# A minibinder on the strand edge of alkylmercury lyase

The surface this binder covers is a short, exposed strand and the loops and helix around it, with hydrophobic side chains in the middle and charged ones at the rim. It belongs to alkylmercury lyase from an unclassified Pseudogymnoascus, and the sequence may be just one domain of that protein.

Target sequence: MASPKTIQIQLLYIHDCPLVEAVRAALAASLAGTHVPVTVTETMCDCSSPTLLVNGSDVTGRLRMSTTELSCRLDLPTKEQISAAIRGLDSTSRQH

Starting binder, 71 residues: PIKVTFELYEDGSLTIKASDPEALRIARAFAEALRKGGEFKPPEDVSLDSEEWKRHLEKYEEARRYLRQRS

Computed backbone of the complex, before any changes:
């Protein structure tokens, strides 16, 4: 709680997800353009894959459709969505 | 058994659902093909009934057209 500037990023994906590399690339590109400290955690699980959470919120603005179904999401977070989520949280965290 | 389902949402997103782990391999192949904008070719080690396969291909082509129009 003392350092709300560190943003928690979680990447959830199924085994051998062919789409997770695209999300990793978009995330890396977004992080290359920011100096905000982040922590990235990857979790392999049976889920709607891939899902990228920034401080617990789905970057795309969509909730996972079903946590009990195996699926491949083609609504991948873009670099712009990731950057906007980080900027929005950074601005919010920076207010007194 | 049901293999894969293409779900198109009002916000323009697409999800490919699988009924079981074997179907998930097929769903991953579809997702990869749609991501690359190419033609889908089934994995050689997957055998699908001709009619069920035709339905999957029709849904794939619908999804491909939809994504190309939206992008």
């Amino acid at each position: 709680m003392a350092s709300p500037k560190t943003i928690q990023i979680q990447l959830l994906y199924i085994h051998d997800c062919p789409l997770v590399e695209a999300v990793r690339a978009a995330l890396a590109a977004s992080l290359a353009g920011t100096h905000v400290p982040v922590t990235v955690t990857e979790t392999m699980c049976d889920c709607s894959s891939p899902t990228l959470l920034v401080n617990g919120s789905d970057v795309t603005g969509r909730l996972r459709m079903s946590t009990t179904e195996l699926s491949c999401r083609l609504d991948l977070p873009t670099k712009e969505q990731i950057s906007a989520a980080i900027r929005g949280l950074d601005s919010t965290s920076r207010q007194h | 058994p049901i293999k894969v389902t293409f779900e198109l949402y009002e916000d323009g997103s697409l999800t490919i659902k699988a009924s079981d782990p074997e179907a998930l391999r097929i769903a991953r192949a579809f997702a990869e093909a749609l991501r690359k904008g190419g033609e889908f070719k089934p994995p050689e080690d997957v055998s699908l009934d001709s009619e069920e396969w035709k339905r999957h291909l029709e849904k794939y082509e619908e999804a491909r057209r939809y994504l190309r129009q939206r992008s």

The binder's second strand pairs with the target, as Leu14, Ile16 and Ala18 form backbone hydrogen bonds to target Leu74, Cys72 and Leu70, respectively. Its first helix lies across target Ile14, Pro18 and Leu19.

Every structure here is computed, and every statement about binding is a prediction rather than a measurement. Each variant is built on and compared with the best design so far, called the template. Replacements are always in the binder.

## The pairing strand and the loop before it

Q: What does p.Asp11Ala + p.Ala18Glu do, in the loop and the second strand?

A: The pair brings a predicted loss and is dropped. In the template, Asp11 forms a salt bridge with target Arg62, and Ala18 bonds to the backbone of target Leu70. The variant cannot be placed reliably, so its contacts are unknown. Alanine cannot form that bridge, and glutamate adds charge beside a leucine; either could be responsible.

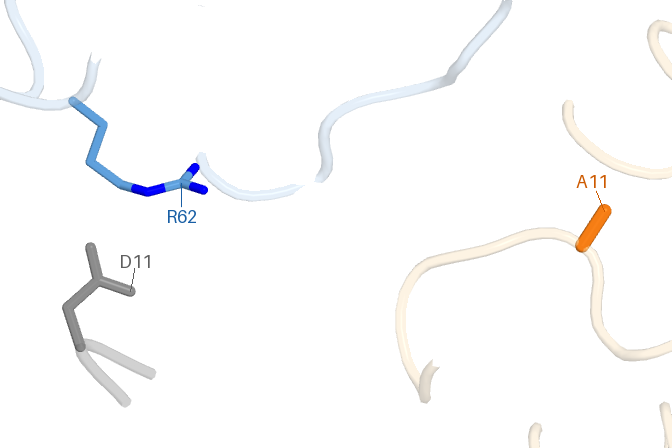
The p.Asp11Ala site near target Arg62, with the variant laid onto the template's pose, the old side chain gray, the new one orange and target residues blue. The close-ups each come from a single predicted structure, whose polar contacts are dashed; the text counts only contacts that most of the models share.

Q: How does p.Thr15Ile fare in the middle of the second strand?

A: Predicted affinity hardly moves, and threonine stays. Thr15 only grazes target Ser71, Cys72, Arg73 and Asp75, whereas isoleucine rests against target Met65. Both are branched residues that suit a strand, and the new contact seems to add little.

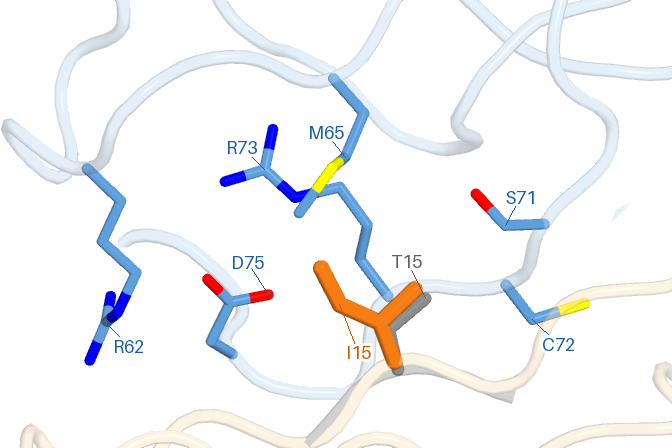
The p.Thr15Ile site with target Met65, Ser71, Cys72, Arg73 and Asp75.

## The middle of the first helix

Q: What comes of exchanging one positive residue for another with p.Arg28Lys?

A: Predicted affinity increases, and Lys28 joins the template. Arginine lies against target Ile14, Asp16 and Pro18 and hydrogen-bonds to the backbone of target His15. Lysine keeps these contacts except Asp16 and adds target Cys72, while binder Pro21 loses its contact with target Leu70. The slimmer side chain may fit this partly hydrophobic spot better while still supplying a hydrogen-bond donor.

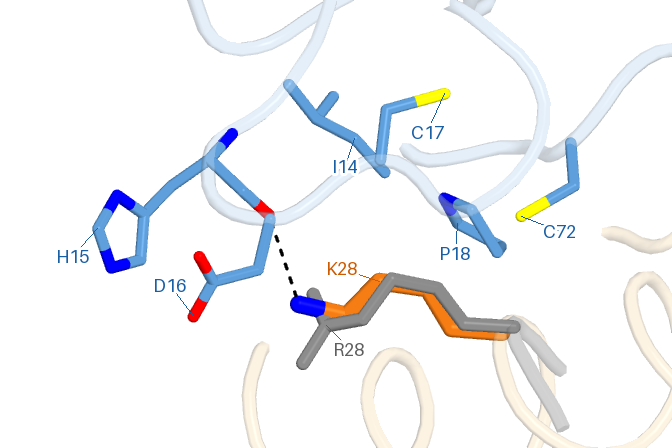
The p.Arg28Lys site with target Ile14, His15, Asp16, Pro18 and Cys72.

## The hairpin formed by the two strands

Q: Does a larger ring in the first strand, p.Tyr9Trp, matter?

A: The variant scores level with the template and is set aside. In this template Tyr9 just brushes target Arg64, and tryptophan finds no lasting partner. Binder Leu24 gains contact with target Ser71, while binder Ser13 and Arg35 lose target Arg62 and Leu76, respectively, to no net effect.

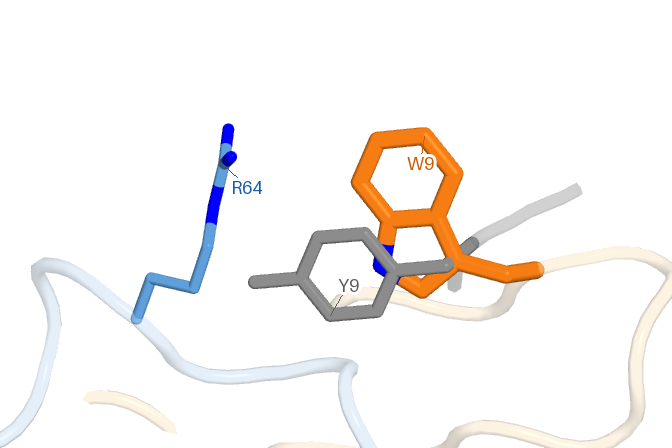
The p.Tyr9Trp site with target Arg64.

Q: And a small polar residue there, p.Tyr9Asn?

A: The predicted loss is large, so Tyr9 remains. No trustworthy binding arrangement emerges, and tyrosine's faint contact with target Arg64 cannot explain that. Since tryptophan is tolerated, a big aromatic ring may support the binder's own hairpin, a job for which asparagine, a poor strand former, is ill suited.

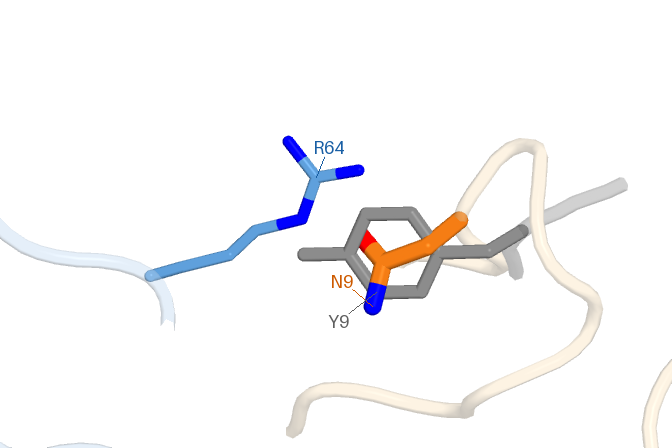
The p.Tyr9Asn site with target Arg64.

Q: What happens with p.Ser13Val at the start of the second strand?

A: Binding is predicted to be much the same, and serine is retained. Ser13 touches target Arg62 and Asp75; valine touches only Asp75. Neither the hydroxyl nor the Arg62 contact appears essential.

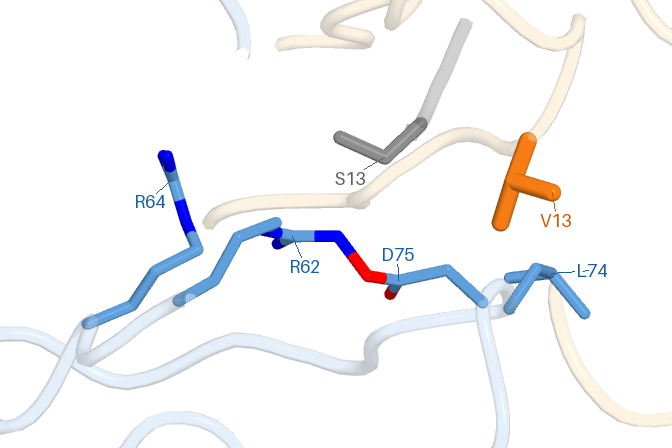
The p.Ser13Val site with target Arg62, Arg64, Leu74 and Asp75.

## Where helix and strand meet the hydrophobic surface

Q: How does the first helix respond to p.Lys28Tyr + p.Arg35Lys?

A: Together they are expected to hurt, and neither is kept. In the template, Lys28 fits among target Ile14, Pro18 and Cys72 and bonds to the His15 backbone, while Arg35 covers target Leu19 and Leu76. The variant's placement is too uncertain to read. A rigid ring may not reproduce lysine's fit, but the replacement at 35 could also contribute.

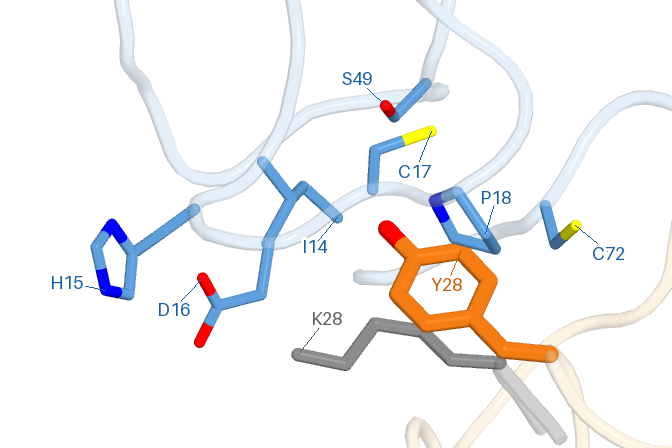
The p.Lys28Tyr site with target Ile14, His15, Pro18 and Cys72.

Q: What about trimming the second strand with p.Ile16Val?

A: The prediction is essentially unchanged, leaving Ile16 in place. Valine preserves the backbone hydrogen bond to target Cys72 but loses isoleucine's contact with target Leu74. The backbone pairing probably matters more here than the extra carbon.

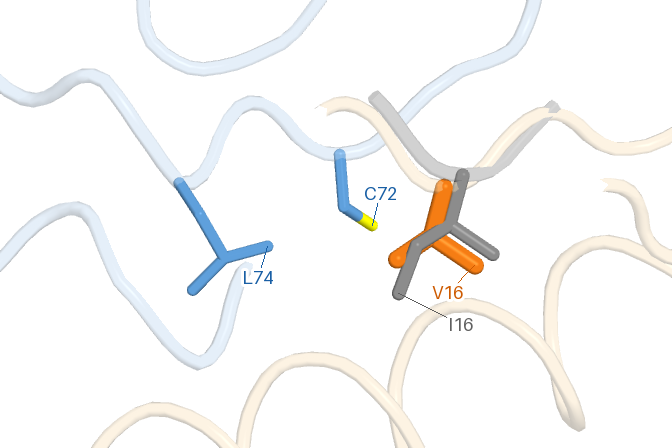
The p.Ile16Val site with target Cys72 and Leu74.

Q: What does p.Arg35Tyr do toward the end of the first helix?

A: It yields a predicted gain and is carried forward. Arginine contacts target Leu19 and Leu76; tyrosine keeps both and reaches target Ala22. Binder Thr15 also settles against target Arg73. A broad, uncharged ring plausibly covers this nonpolar patch better than a flexible, charged side chain.

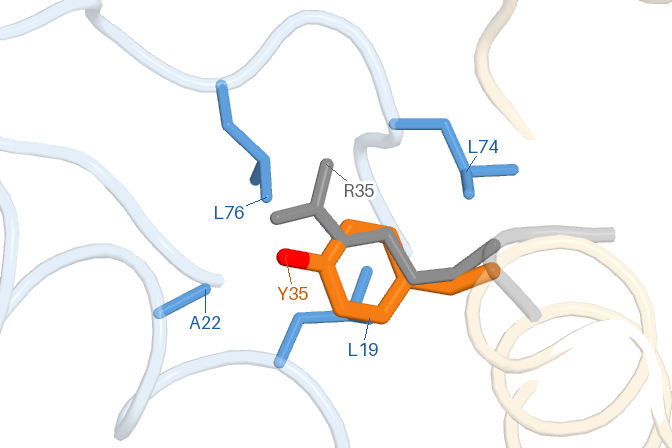
The p.Arg35Tyr site with target Leu19, Ala22, Leu74 and Leu76.

Q: Earlier in that helix, how does p.Leu24Val + p.Ala27Thr compare?

A: It scores below the template and is discarded. Leu24 spans target Ile14, Leu70 and Ser71, but valine reaches only Leu70. Threonine presses on target Cys72, which alanine merely skims, and binder Thr15 loses target Arg73. Shorter reach at 24 may be costly, and both new residues are less comfortable in a helix, but their effects cannot be separated.

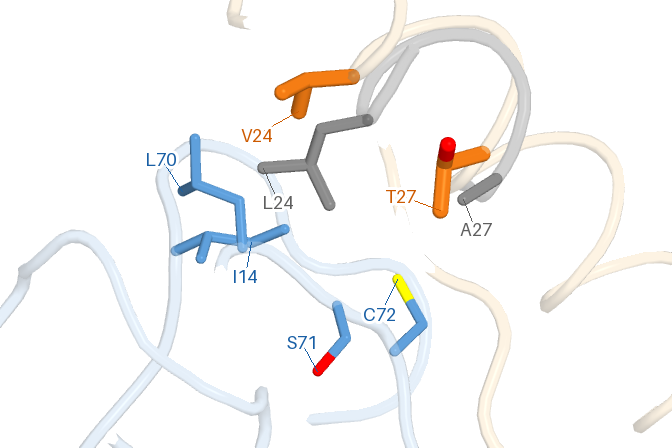
The p.Leu24Val + p.Ala27Thr sites with target Ile14, Leu70, Ser71 and Cys72.

Q: What is the effect of a ring one position before Tyr35, p.Leu34Phe?

A: Predicted affinity decreases, so Leu34 stays. Both side chains lie against target Leu74, and the ring finds no additional partner, while binder Thr15 slips off target Arg73. The contacts leave the cause unclear, though phenylalanine may be too bulky for this space.

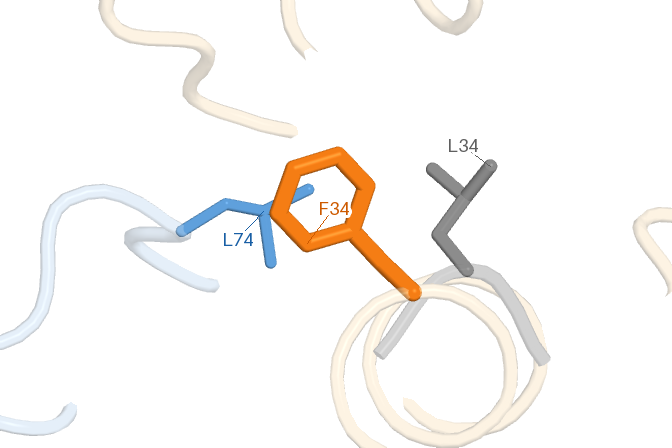
The p.Leu34Phe site with target Leu74.

## Along the strands and their flanking loops

Q: What follows from reversing a charge in the second strand with p.Lys17Asp?

A: The reversal is expected to hurt and is not adopted. Lys17 forms a salt bridge with target Glu69 and leans on target Ser71. Aspartate makes only glancing contact with target Thr68, Leu70 and Ser71. Losing the bridge and placing a negative charge near a glutamate is the likely cause.

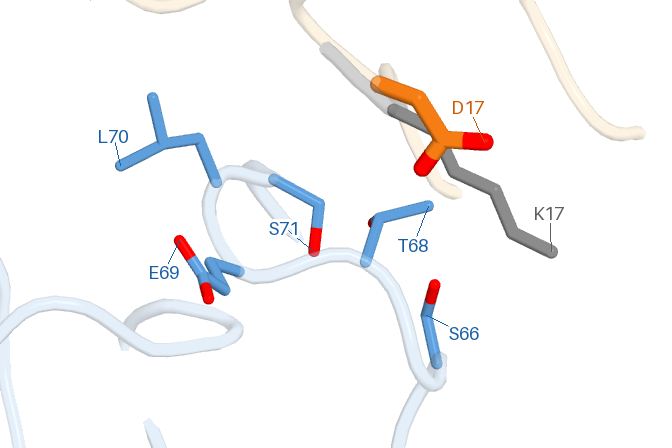
The p.Lys17Asp site with target Thr68, Glu69, Leu70 and Ser71.

Q: How does p.Thr15Ile behave now that the template carries Lys28 and Tyr35?

A: Again there is no appreciable predicted change, and Thr15 stays. This time threonine and isoleucine both rest against target Arg73, suggesting that a branched shape serves with or without the hydroxyl.

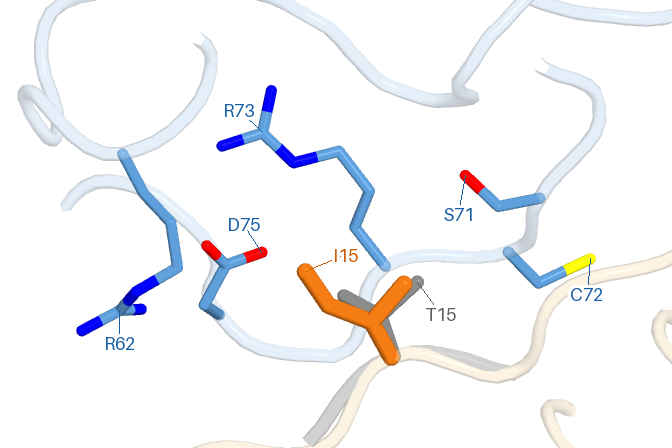
The p.Thr15Ile site with target Arg62, Ser71, Cys72, Arg73 and Asp75.

Q: What if the loops on either side of the second strand take p.Asp11Trp + p.Asp20Ile?

A: The result is a predicted loss, and the template stands. Tryptophan only skims target Arg62, where Asp11 forms a salt bridge. Isoleucine lacks even Asp20's light contact with target Leu70, and binder Thr15 loses target Arg73. Both variants that remove Asp11 fare worse, which hints that its bridge matters, but each includes a second replacement.

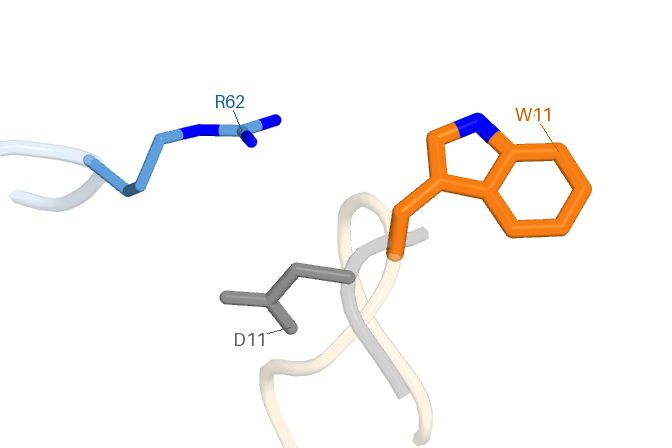
The p.Asp11Trp site with target Arg62.

Q: Does p.Tyr9Trp act differently on this template?

A: It once more scores about even and is left out. Tyr9 now lies against target Arg62 and Asp75, while tryptophan only brushes target Arg64, and binder Thr15 again loses target Arg73. These contacts thus seem dispensable, which fits a mainly structural role for the ring at 9.

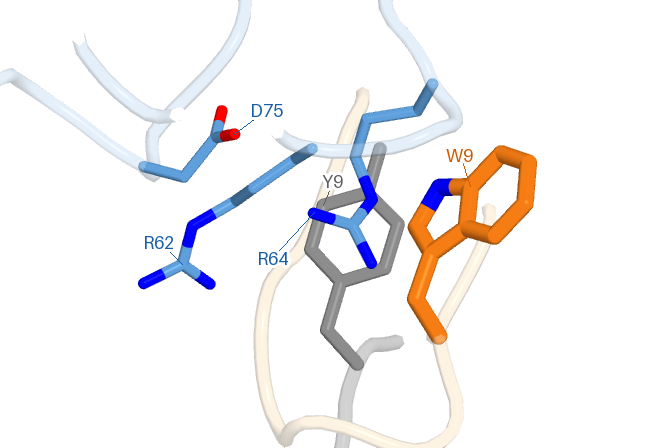
The p.Tyr9Trp site with target Arg62, Arg64 and Asp75.

Q: What does the smaller, more polar p.Leu14Thr do to the second strand?

A: Predicted affinity holds steady, and leucine is retained. Threonine keeps both the backbone hydrogen bond and the packing with target Leu74, although binder Glu7 comes near the like-charged target Glu69. As at 16, a smaller strand-friendly residue appears sufficient.

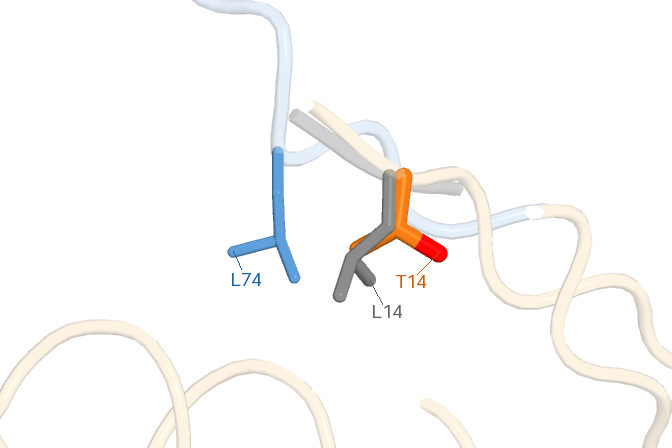
The p.Leu14Thr site with target Leu74.

## The helices and the loop leading into them

Q: What happens when p.Asp20Asn neutralizes the loop before the first helix?

A: The variant scores above the template and replaces it. Aspartate and asparagine both just graze target Leu70, so contacts do not explain the gain. Removing a negative charge in the region of target Asp46 and Glu69 may help. The earlier Ile20 also removed it, but lacked a polar group and came with the loss of Asp11.

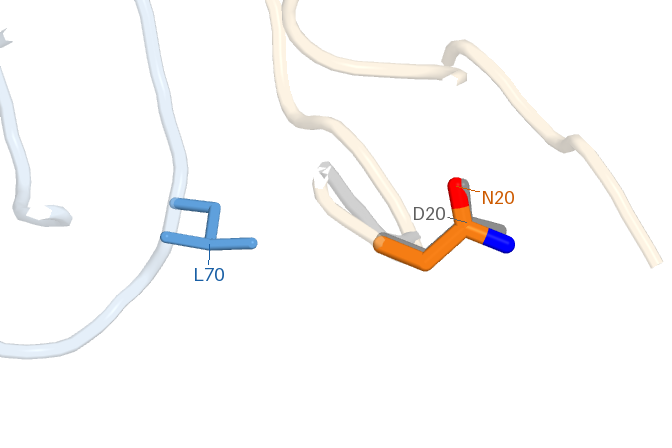
The p.Asp20Asn site with target Leu70.

Q: How does shortening an acidic side chain in the first helix, p.Glu32Asp, turn out?

A: Predicted affinity falls, and Glu32 is kept. Both residues contact target Pro18, and the variant even adds a hydrogen bond from binder Ser13 to target Arg62. The cause may instead be aspartate's weaker preference for helices.

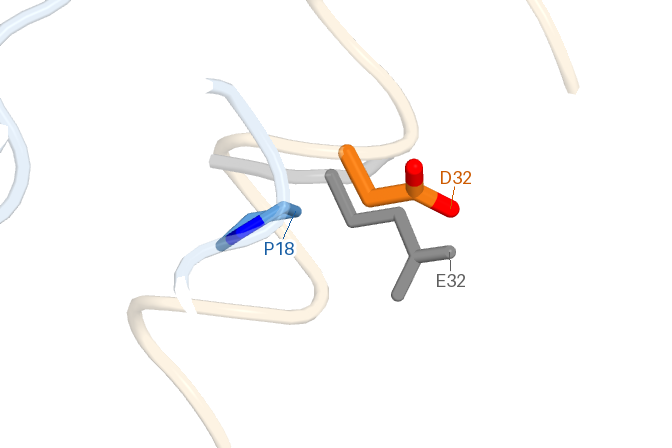
The p.Glu32Asp site with target Pro18.

Q: What does p.Pro21Lys + p.Arg70Asn do, with one replacement in each helix?

A: The combination is expected to help and becomes the template. Pro21 sits at the fringe of target Asp46 and Leu70, whereas lysine forms a salt bridge with Asp46. Binder residue 70 has no stable target contact as either arginine or asparagine. The new bridge is a plausible explanation, though neither replacement is tested alone.

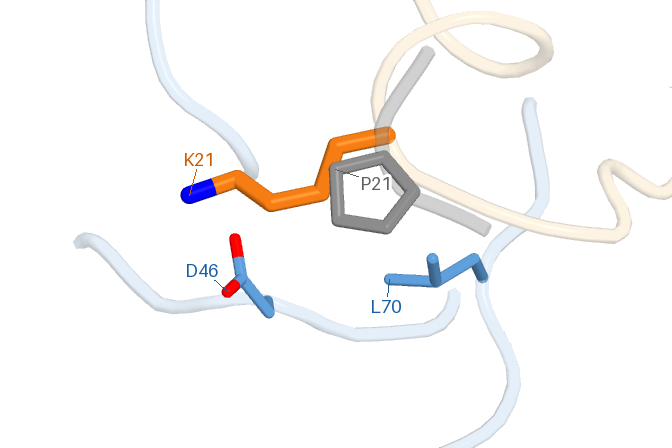
The p.Pro21Lys site with target Asp46 and Leu70.

## What this surface asks of a binder

The best design carries p.Asp20Asn + p.Pro21Lys + p.Arg28Lys + p.Arg35Tyr + p.Arg70Asn. It scores far above the starting binder, and its interface is predicted with confidence.

Final sequence: PIKVTFELYEDGSLTIKASNKEALRIAKAFAEALYKGGEFKPPEDVSLDSEEWKRHLEKYEEARRYLRQNS

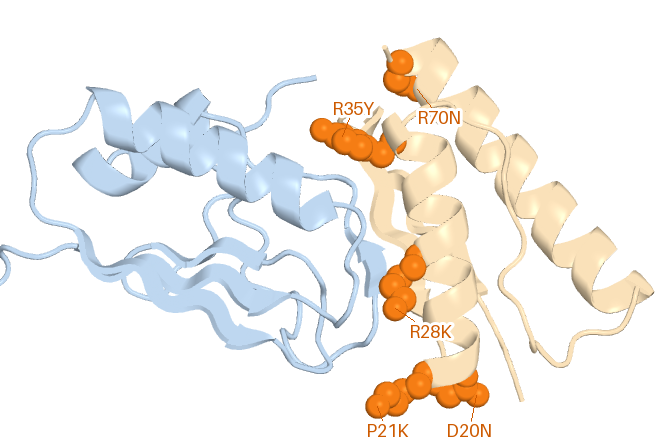
The final complex, with the target pale blue, the binder pale orange and side chains that differ from the start as orange spheres.

The predictions favor a strand paired with the target through the backbones of binder positions 14, 16 and 18. Side chains from 13 to 16 are forgiving, each accepting a branched substitute. Position 9 favors a large aromatic residue, perhaps for the binder's own fold.

The helix is more selective. The models favor Lys28 beside target Ile14, Pro18 and the His15 backbone, Leu34 against target Leu74, and Tyr35 over target Leu19, Ala22 and Leu76. They prefer glutamate to aspartate at 32 and, more tentatively, leucine's reach at 24.

Around the rim, they favor complementary charges: Lys17 for target Glu69 and, on evidence from paired replacements only, Asp11 for target Arg62 and Lys21 for target Asp46. Neutral, polar asparagine suits position 20. The choices they argue against most directly are asparagine at 9, phenylalanine at 34, and aspartate at 17, 20 or 32.